The target was a globin from Desulfobacterales: MNIEKLTEITPDLSKMPEKAISELSEKMDLLLAEMNEIMCKRPDVKSLVGEDNIQMMKDNHANHLRFVYSLLKQYNKKVLVDTVCWVYRSYRSRGFHVNYWAAQINTWIEIFKKHLSNTTYEAISPLYEWFSITIPHFSNLSDEELSNAQISVSCDKET

The starting nanobody, numbered sequentially along its chain, was: QVQLQESGGGLVQAGGSLRLSCAASGTTLSILAMGWYRQAPGKEREFVATIAPRLGPLYADSVKGRFTISRDNAKNTVYLQMNSLKPEDTAVYYCAVILVGRSGLAVLLPYWGQGTQVTVSS

Folding the sequences together gives this model.
Amino acid sequence: MNIEKLTEITPDLSKMPEKAISELSEKMDLLLAEMNEIMCKRPDVKSLVGEDNIQMMKDNHANHLRFVYSLLKQYNKKVLVDTVCWVYRSYRSRGFHVNYWAAQINTWIEIFKKHLSNTTYEAISPLYEWFSITIPHFSNLSDEELSNAQISVSCDKET
Amino acid sequence: QVQLQESGGGLVQAGGSLRLSCAASGTTLSILAMGWYRQAPGKEREFVATIAPRLGPLYADSVKGRFTISRDNAKNTVYLQMNSLKPEDTAVYYCAVILVGRSGLAVLLPYWGQGTQVTVSS
Repeated sequence: MNIEKLTEITPDLSKMPEKAISELSEKMDLLLAEMNEIMCKRPDVKSLVGEDNIQMMKDNHANHLRFVYSLLKQYNKKVLVDTVCWVYRSYRSRGFHVNYWAAQINTWIEIFKKHLSNTTYEAISPLYEWFSITIPHFSNLSDEELSNAQISVSCDKET
Repeated sequence: QVQLQESGGGLVQAGGSLRLSCAASGTTLSILAMGWYRQAPGKEREFVATIAPRLGPLYADSVKGRFTISRDNAKNTVYLQMNSLKPEDTAVYYCAVILVGRSGLAVLLPYWGQGTQVTVSS
């Protein structure tokens, strides 16, 4: 699967309800705090991100919410796909394990179910299902690109 | 461990049709998405189709318009209707699932069955 095909299967979010966008913005600090708490308390967090990368993980959580908010206000399929591809490459090259993506996305889904209204949750759910379904495709694409640049990506895990 | 049981493969002439089925059982984790991959002799395994509850079905370009994926959530079963089959569709077809656990547990992808052989003769 390539970038063009991934773009074709991306959901159309250009008609996101204003109330859903406003609710995400109003609750952003709460959602971020809970995401940081849950992920930092995982017994396997250092295996997922690397021992020295906890702050980088927290920065990613904040960047994720800011990006999603901006994307919902001004939707662009190509920006979404290009950004996700860059995020995969960047974090894989820094030693994040491939299993981190499923852990992150599943945790966002749980947090949104808990704190967002049903209407807002239903409106954003196609985006997060797309994130989940495309994990193998973005993972393969980013690993190929890192190999083609002759950069050996070694995810050394520290206890 | 999730158990995946594929069925419906066989030998068919070009232009023919087959319907694959895959039932998932043996897990307490939620099944988010179900799909199909295939592997031809001497080639890498490739994506065919996937389906999830709120996102519509997704297809590889090589099968778009010929294959239709569908899902019975009550039976945790995915189907692949394959029409207008070509010799290049000859492969072992593998069922795959995306699992989600409680509290955001990691999902291992893809979890595979043993596969079902599809052979399309000219």

All structures and binding effects here were predictions from evaluating computer-built interfaces, and none was measured.

The first mutant changed the binder's leucine 32 to tyrosine in CDR1, plus arginine 54 to glutamine and leucine 58 to glycine in CDR2. Predicted binding was far weaker than for the starting design. Arg54 had formed salt bridges with target Glu122 and Glu129, Leu32 had rested against Glu129, and Leu58 had grazed target Ile9. The mutant could not be placed reliably on the target, and no single substitution could be blamed.

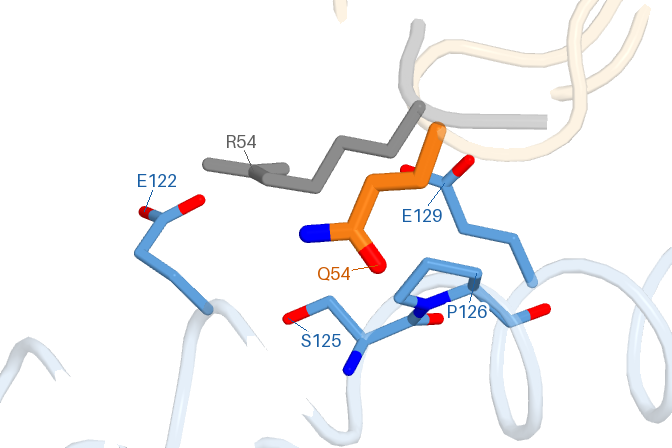
Arginine 54 to glutamine, overlaid on the earlier pose, with the old side chain gray, the new one orange, and target Glu122, Ser125, Pro126 and Glu129 blue. The close-ups each come from a single predicted structure, whose polar contacts are dashed; some don't hold up in repeat predictions, and the text doesn't count them.

Next came arginine 54 to glutamate, with serine 103 to threonine and valine 107 to aspartate in CDR3. This set came out far behind in the prediction. Ser103 and Val107 had only brushed the target, whereas Arg54 had paired with its glutamates. No dependable binding mode emerged, so repulsion between Glu54 and that acidic patch was only a plausible contributor.

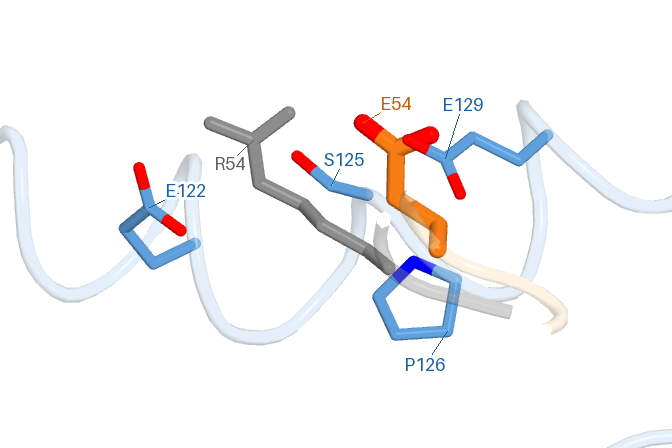
Arginine 54 to glutamate, overlaid on the earlier pose beside target Glu122 and Glu129.

Changing leucine 32 to phenylalanine, leucine 55 to isoleucine and leucine 105 to tyrosine, one in each CDR, was predicted to be strongly deleterious. Leu55 had nestled against target Pro11, Glu129 and Trp130, and Leu105 had made a backbone hydrogen bond to target Asn106. Larger rings or different branching may have spoiled the fit, but the new geometry was too uncertain to tell.

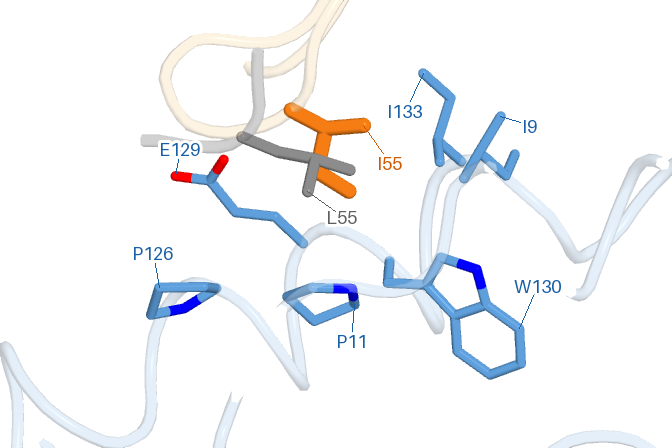
Leucine 55 to isoleucine among target Pro11, Pro126, Glu129 and Trp130.

With leucine 55 to methionine alone, the modelled interaction got weaker, and the mutant had no well-defined position on the target. Both side chains are hydrophobic, which suggested that the site at target Pro11 and Trp130 preferred leucine's compact, branched shape to a longer, more flexible chain.

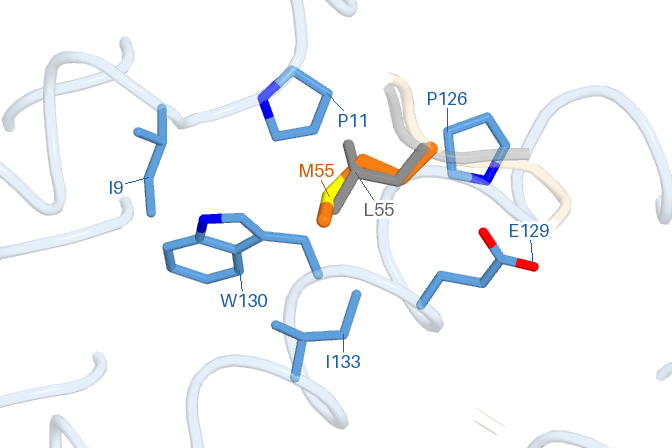
Leucine 55 to methionine near target Pro11, Pro126 and Trp130.

Proline 110 to histidine, in CDR3, was predicted to be beneficial. Pro110 had made no consistent contact, but His110 lay against target Pro136, which binder Leu109 stopped touching. Binder Leu108 also gained packing on target Ala102 and Ser132. The histidine ring probably offered a good face for the target proline, and removing the binder's proline may have let the loop settle differently. This mutant became the running best.

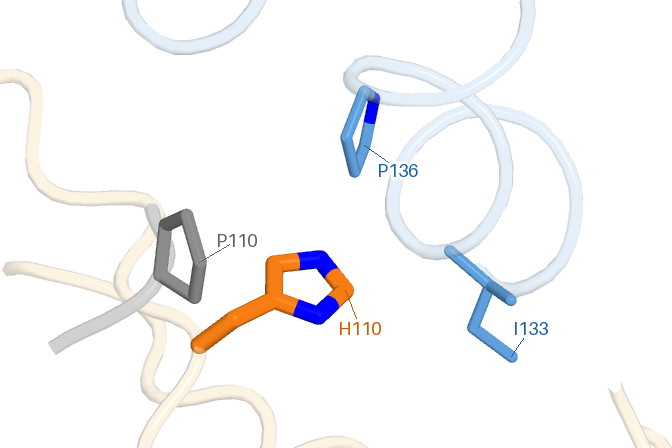
Proline 110 to histidine with target Ile133 and Pro136.

On that background, leucine 55 to methionine was combined with leucine 58 to isoleucine and, in CDR3, alanine 106 to glutamine. The modelled interaction got much weaker. Leu55 had been contacting target Pro11, Pro126, Glu129 and Trp130, Leu58 had leaned on target Ile9, and Ala106 had made only glancing contacts. Methionine had already been unfavorable alone, but without a trustworthy structure the other substitutions' share stayed unknown.

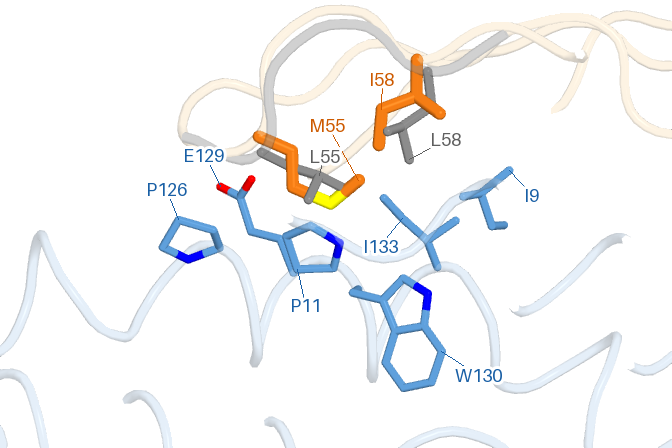
Leucine 55 to methionine and leucine 58 to isoleucine near target Ile9, Pro11 and Trp130.

Leucine 105 to histidine was predicted to be neutral. In the running best, Leu105 only skimmed target Arg42, while His105 made a backbone hydrogen bond to target Asn106. Such a bond need not depend on the side chain, and leucine had made one in the starting design too. The substitution was not kept.

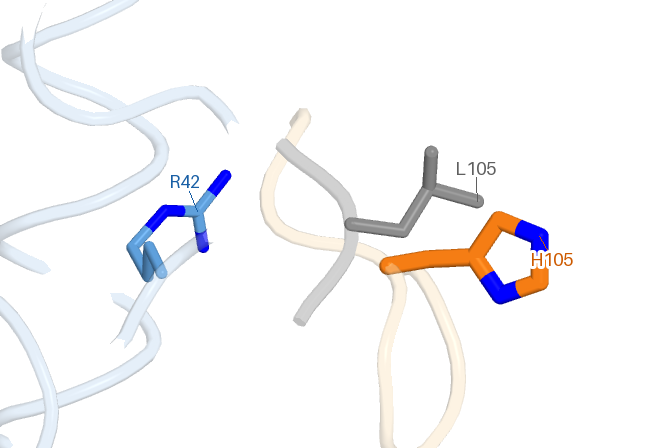
Leucine 105 to histidine beside target Arg42.

A CDR2 mutant carried arginine 54 to histidine, leucine 55 to asparagine and tyrosine 59 to phenylalanine, and it came out behind in the prediction. His54 kept arginine's packing partners and hydrogen-bonded to target Glu129, but the salt bridges were gone. Asn55 hydrogen-bonded to Glu129 and the backbone of target Pro126 while giving up packing on Pro11, Glu129 and Trp130. Position 59 hardly reached target Ile9 either way. The new polar bonds, even with some added CDR3 contacts, apparently did not repay the lost charge pairing and hydrophobic burial.

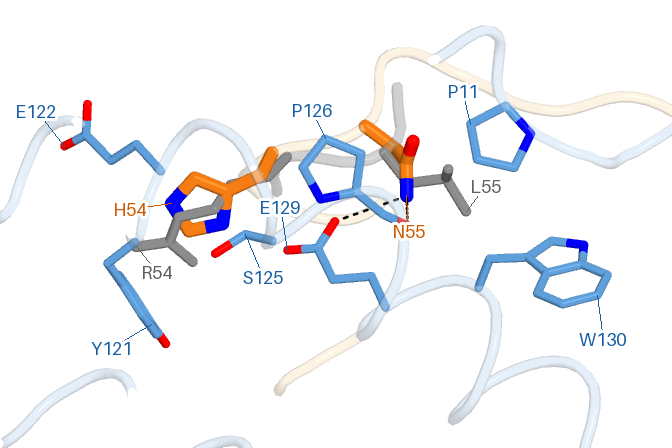
Arginine 54 to histidine and leucine 55 to asparagine with target Glu122, Pro126, Glu129 and Trp130.

Leucine 55 to tryptophan, leucine 58 to tryptophan and, in CDR3, glycine 101 to serine together made predicted binding far weaker. The leucines had covered the target patch around Ile9, Pro11 and Trp130, while Gly101 had no regular partner. The bulky indoles may have overcrowded that patch, although there was no convincing complex in which to check.

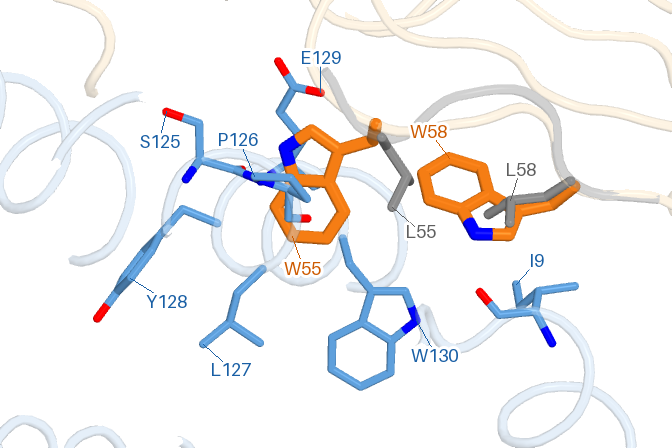
Leucines 55 and 58 to tryptophan, overlaid on the earlier pose near target Ile9, Pro126 and Trp130.

Leucine 58 to arginine, serine 103 to leucine and leucine 108 to lysine came out ahead in the prediction. Arg58 still lay against target Ile9 and added hydrogen bonds to the backbone of Ile9 and Thr10, as suits a long aliphatic stem with a polar tip. Neither Leu103 nor Lys108 held a lasting contact, so Leu108's packing on target Ala102, Ser132 and Ile135 disappeared. Binder Leu109 picked up Ala102, and Arg54 lost its salt bridge to target Glu129. The Arg58 bonds were a possible explanation, but this mutant did not isolate them. All three substitutions entered the running best.

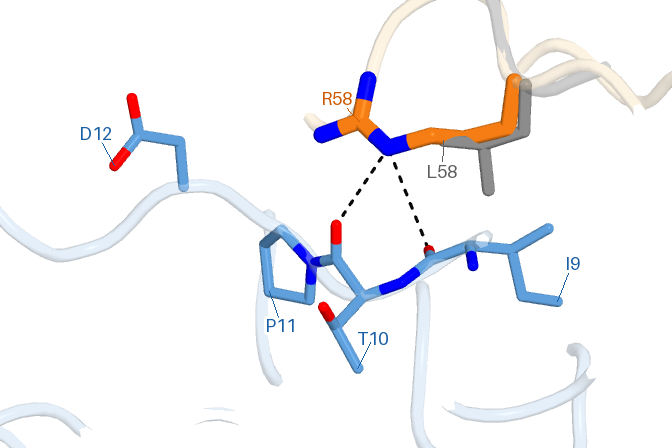
Leucine 58 to arginine with target Ile9, Thr10, Pro11 and Asp12.

Within CDR3, isoleucine 98 to glycine, glycine 101 to tyrosine and leucine 105 to valine were jointly predicted to be highly deleterious. Ile98 had sat against target Ile133, Gly101 by now made a backbone hydrogen bond to target Asn106, and Leu105 had lightly touched target Arg42. The mutant's placement was unresolved. Removing a hydrophobic contact and putting a large ring where glycine had approached the target could both have mattered.

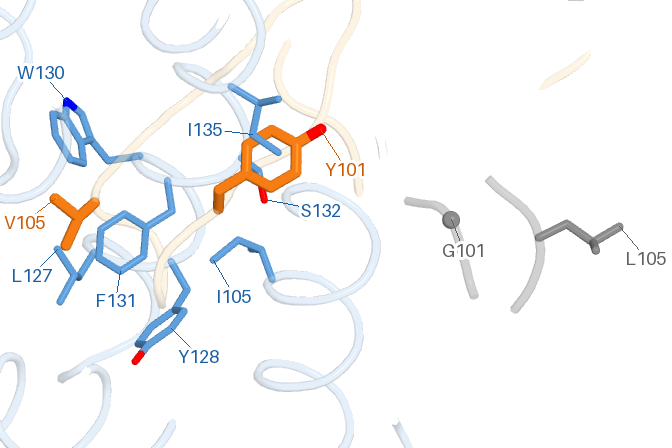
Glycine 101 to tyrosine and leucine 105 to valine, overlaid on the earlier pose near target Ile105, Ser132 and Ile135.

The next mutant had proline 53 to arginine and arginine 54 to tyrosine in CDR2, with lysine 108 back to leucine. The modelled interaction got much stronger. Arg53, like the proline, only grazed target Glu129. Tyr54 gave up the salt bridge to target Glu122 but kept the packing along Glu122, Ser125, Pro126 and Glu129 and the backbone hydrogen bond to Glu129.

In CDR3, Leu108 settled against target Ala102, Ile105, Asn106 and Ser132 and formed a main-chain hydrogen bond with Ala102, which binder Leu109 released. That uncharged surface presumably suited leucine better than lysine. Binder Ala106 gained a backbone hydrogen bond to target Arg42 and contact with Asn106, and binder Leu32 reached target Ser132. The whole set was carried forward.

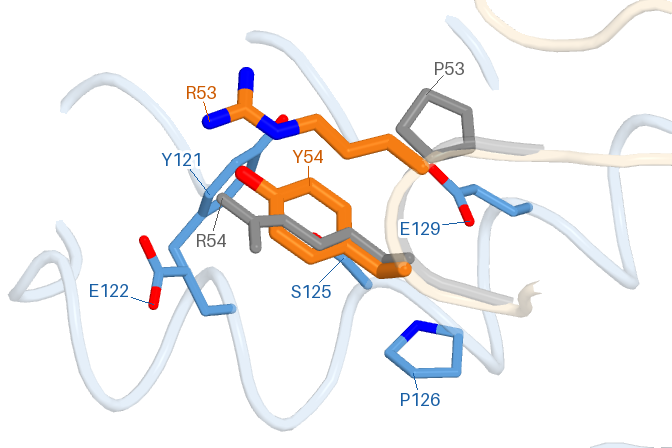
Arginine 54 to tyrosine and proline 53 to arginine with target Glu122, Ser125, Pro126 and Glu129.

Tyrosine 54 to aspartate fell far behind this running best in the prediction. The ring had stretched along the target helix from Glu122 to Glu129, whereas the mutant found no reliable docking position. Aspartate was probably too short to cover that surface, and it brought negative charge to an acidic patch.

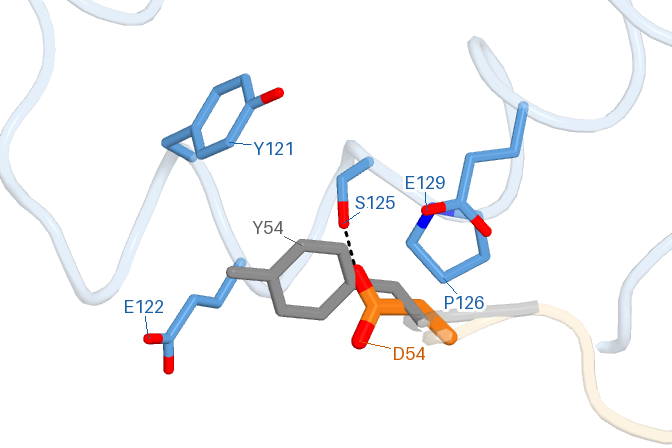
Tyrosine 54 to aspartate beside target Glu122, Pro126 and Glu129.

With threonine 50 to isoleucine, tyrosine 54 to lysine and leucine 55 to aspartate, all in CDR2, predicted binding was much weaker. Thr50 had contacted target Ile133, next to the surface covered by Tyr54 and Leu55. Burying aspartate against target Pro11 and Trp130 would likely be costly, but the modelled complex was uncertain and the three effects could not be separated.

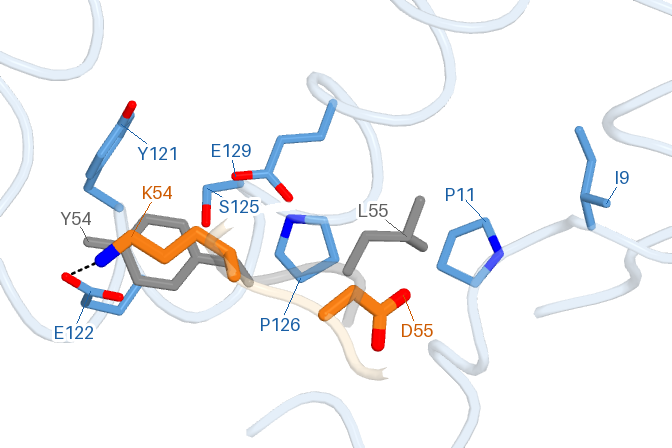
Leucine 55 to aspartate and tyrosine 54 to lysine near target Pro11, Glu122 and Glu129.

Arginine 58 to isoleucine left predicted binding about the same. Ile58 kept the contact with target Ile9 but lost the hydrogen bonds to the Ile9 and Thr10 backbone, while binder Leu55 regained packing on target Glu129. Those bonds therefore seemed either dispensable or offset by packing. Arg58 stayed in the running best.

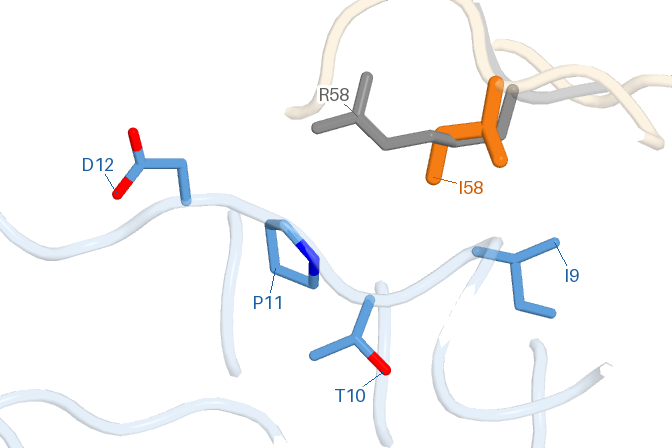
Arginine 58 to isoleucine with target Ile9 and Thr10.

Tyrosine 54 to arginine was predicted to be strongly deleterious. Arg54 touched the same target residues and restored the salt bridge with Glu122. In CDR3, however, Ala106 lost its backbone hydrogen bond to target Arg42, and Leu108 lost contact with target Ile105. This reversal isolated tyrosine as important, though the local contacts did not explain why. Its rigid ring may have fitted the helix better and helped seat the rest of the nanobody.

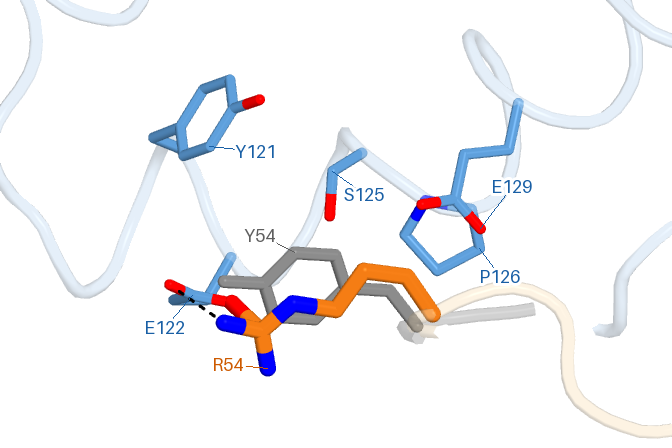
Tyrosine 54 to arginine with target Glu122, Ser125, Pro126 and Glu129.

The best design overall carried proline 53 to arginine, arginine 54 to tyrosine, leucine 58 to arginine, serine 103 to leucine and proline 110 to histidine. Its interface was confidently modelled, and its predicted binding was far stronger than at the start. Its sequence was: QVQLQESGGGLVQAGGSLRLSCAASGTTLSILAMGWYRQAPGKEREFVATIARYLGPRYADSVKGRFTISRDNAKNTVYLQMNSLKPEDTAVYYCAVILVGRLGLAVLLHYWGQGTQVTVSS

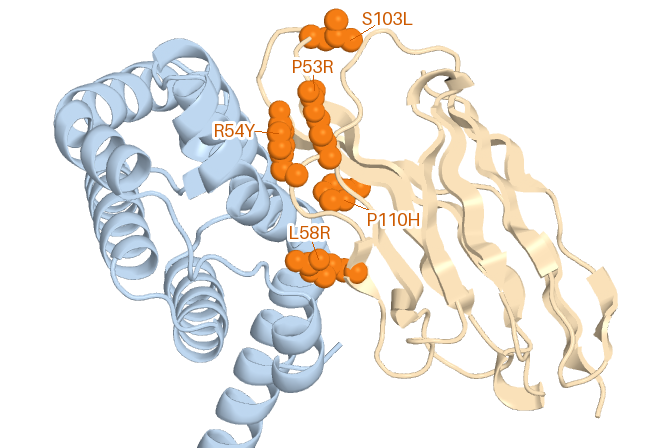
The final complex, with the target pale blue, the binder pale orange and side chains that differ from the start as orange spheres.

For this target, the predictions favored an interface shared between CDR2 and CDR3. The clearest preferences were tyrosine at binder position 54, along the target helix from Glu122 to Glu129, and leucine at 55, against target Pro11, Pro126 and Trp130. Histidine was preferred over proline at 110, facing target Pro136. Leucine at 108 appeared to suit the target surface around Ala102 and Ile105, though it was never tested alone. Position 58 accepted arginine or isoleucine against target Ile9, and 105 tolerated histidine, while Arg53 and Leu103 had no demonstrated role.

The predictions argued against an acidic residue at 54, and against trading its tyrosine for a salt bridge. Every mutant that replaced Leu55 came out behind, even with methionine alone. On weaker evidence from combined substitutions, they also favored keeping Ile98 against target Ile133 and avoiding bulk at Gly101 beside target Asn106.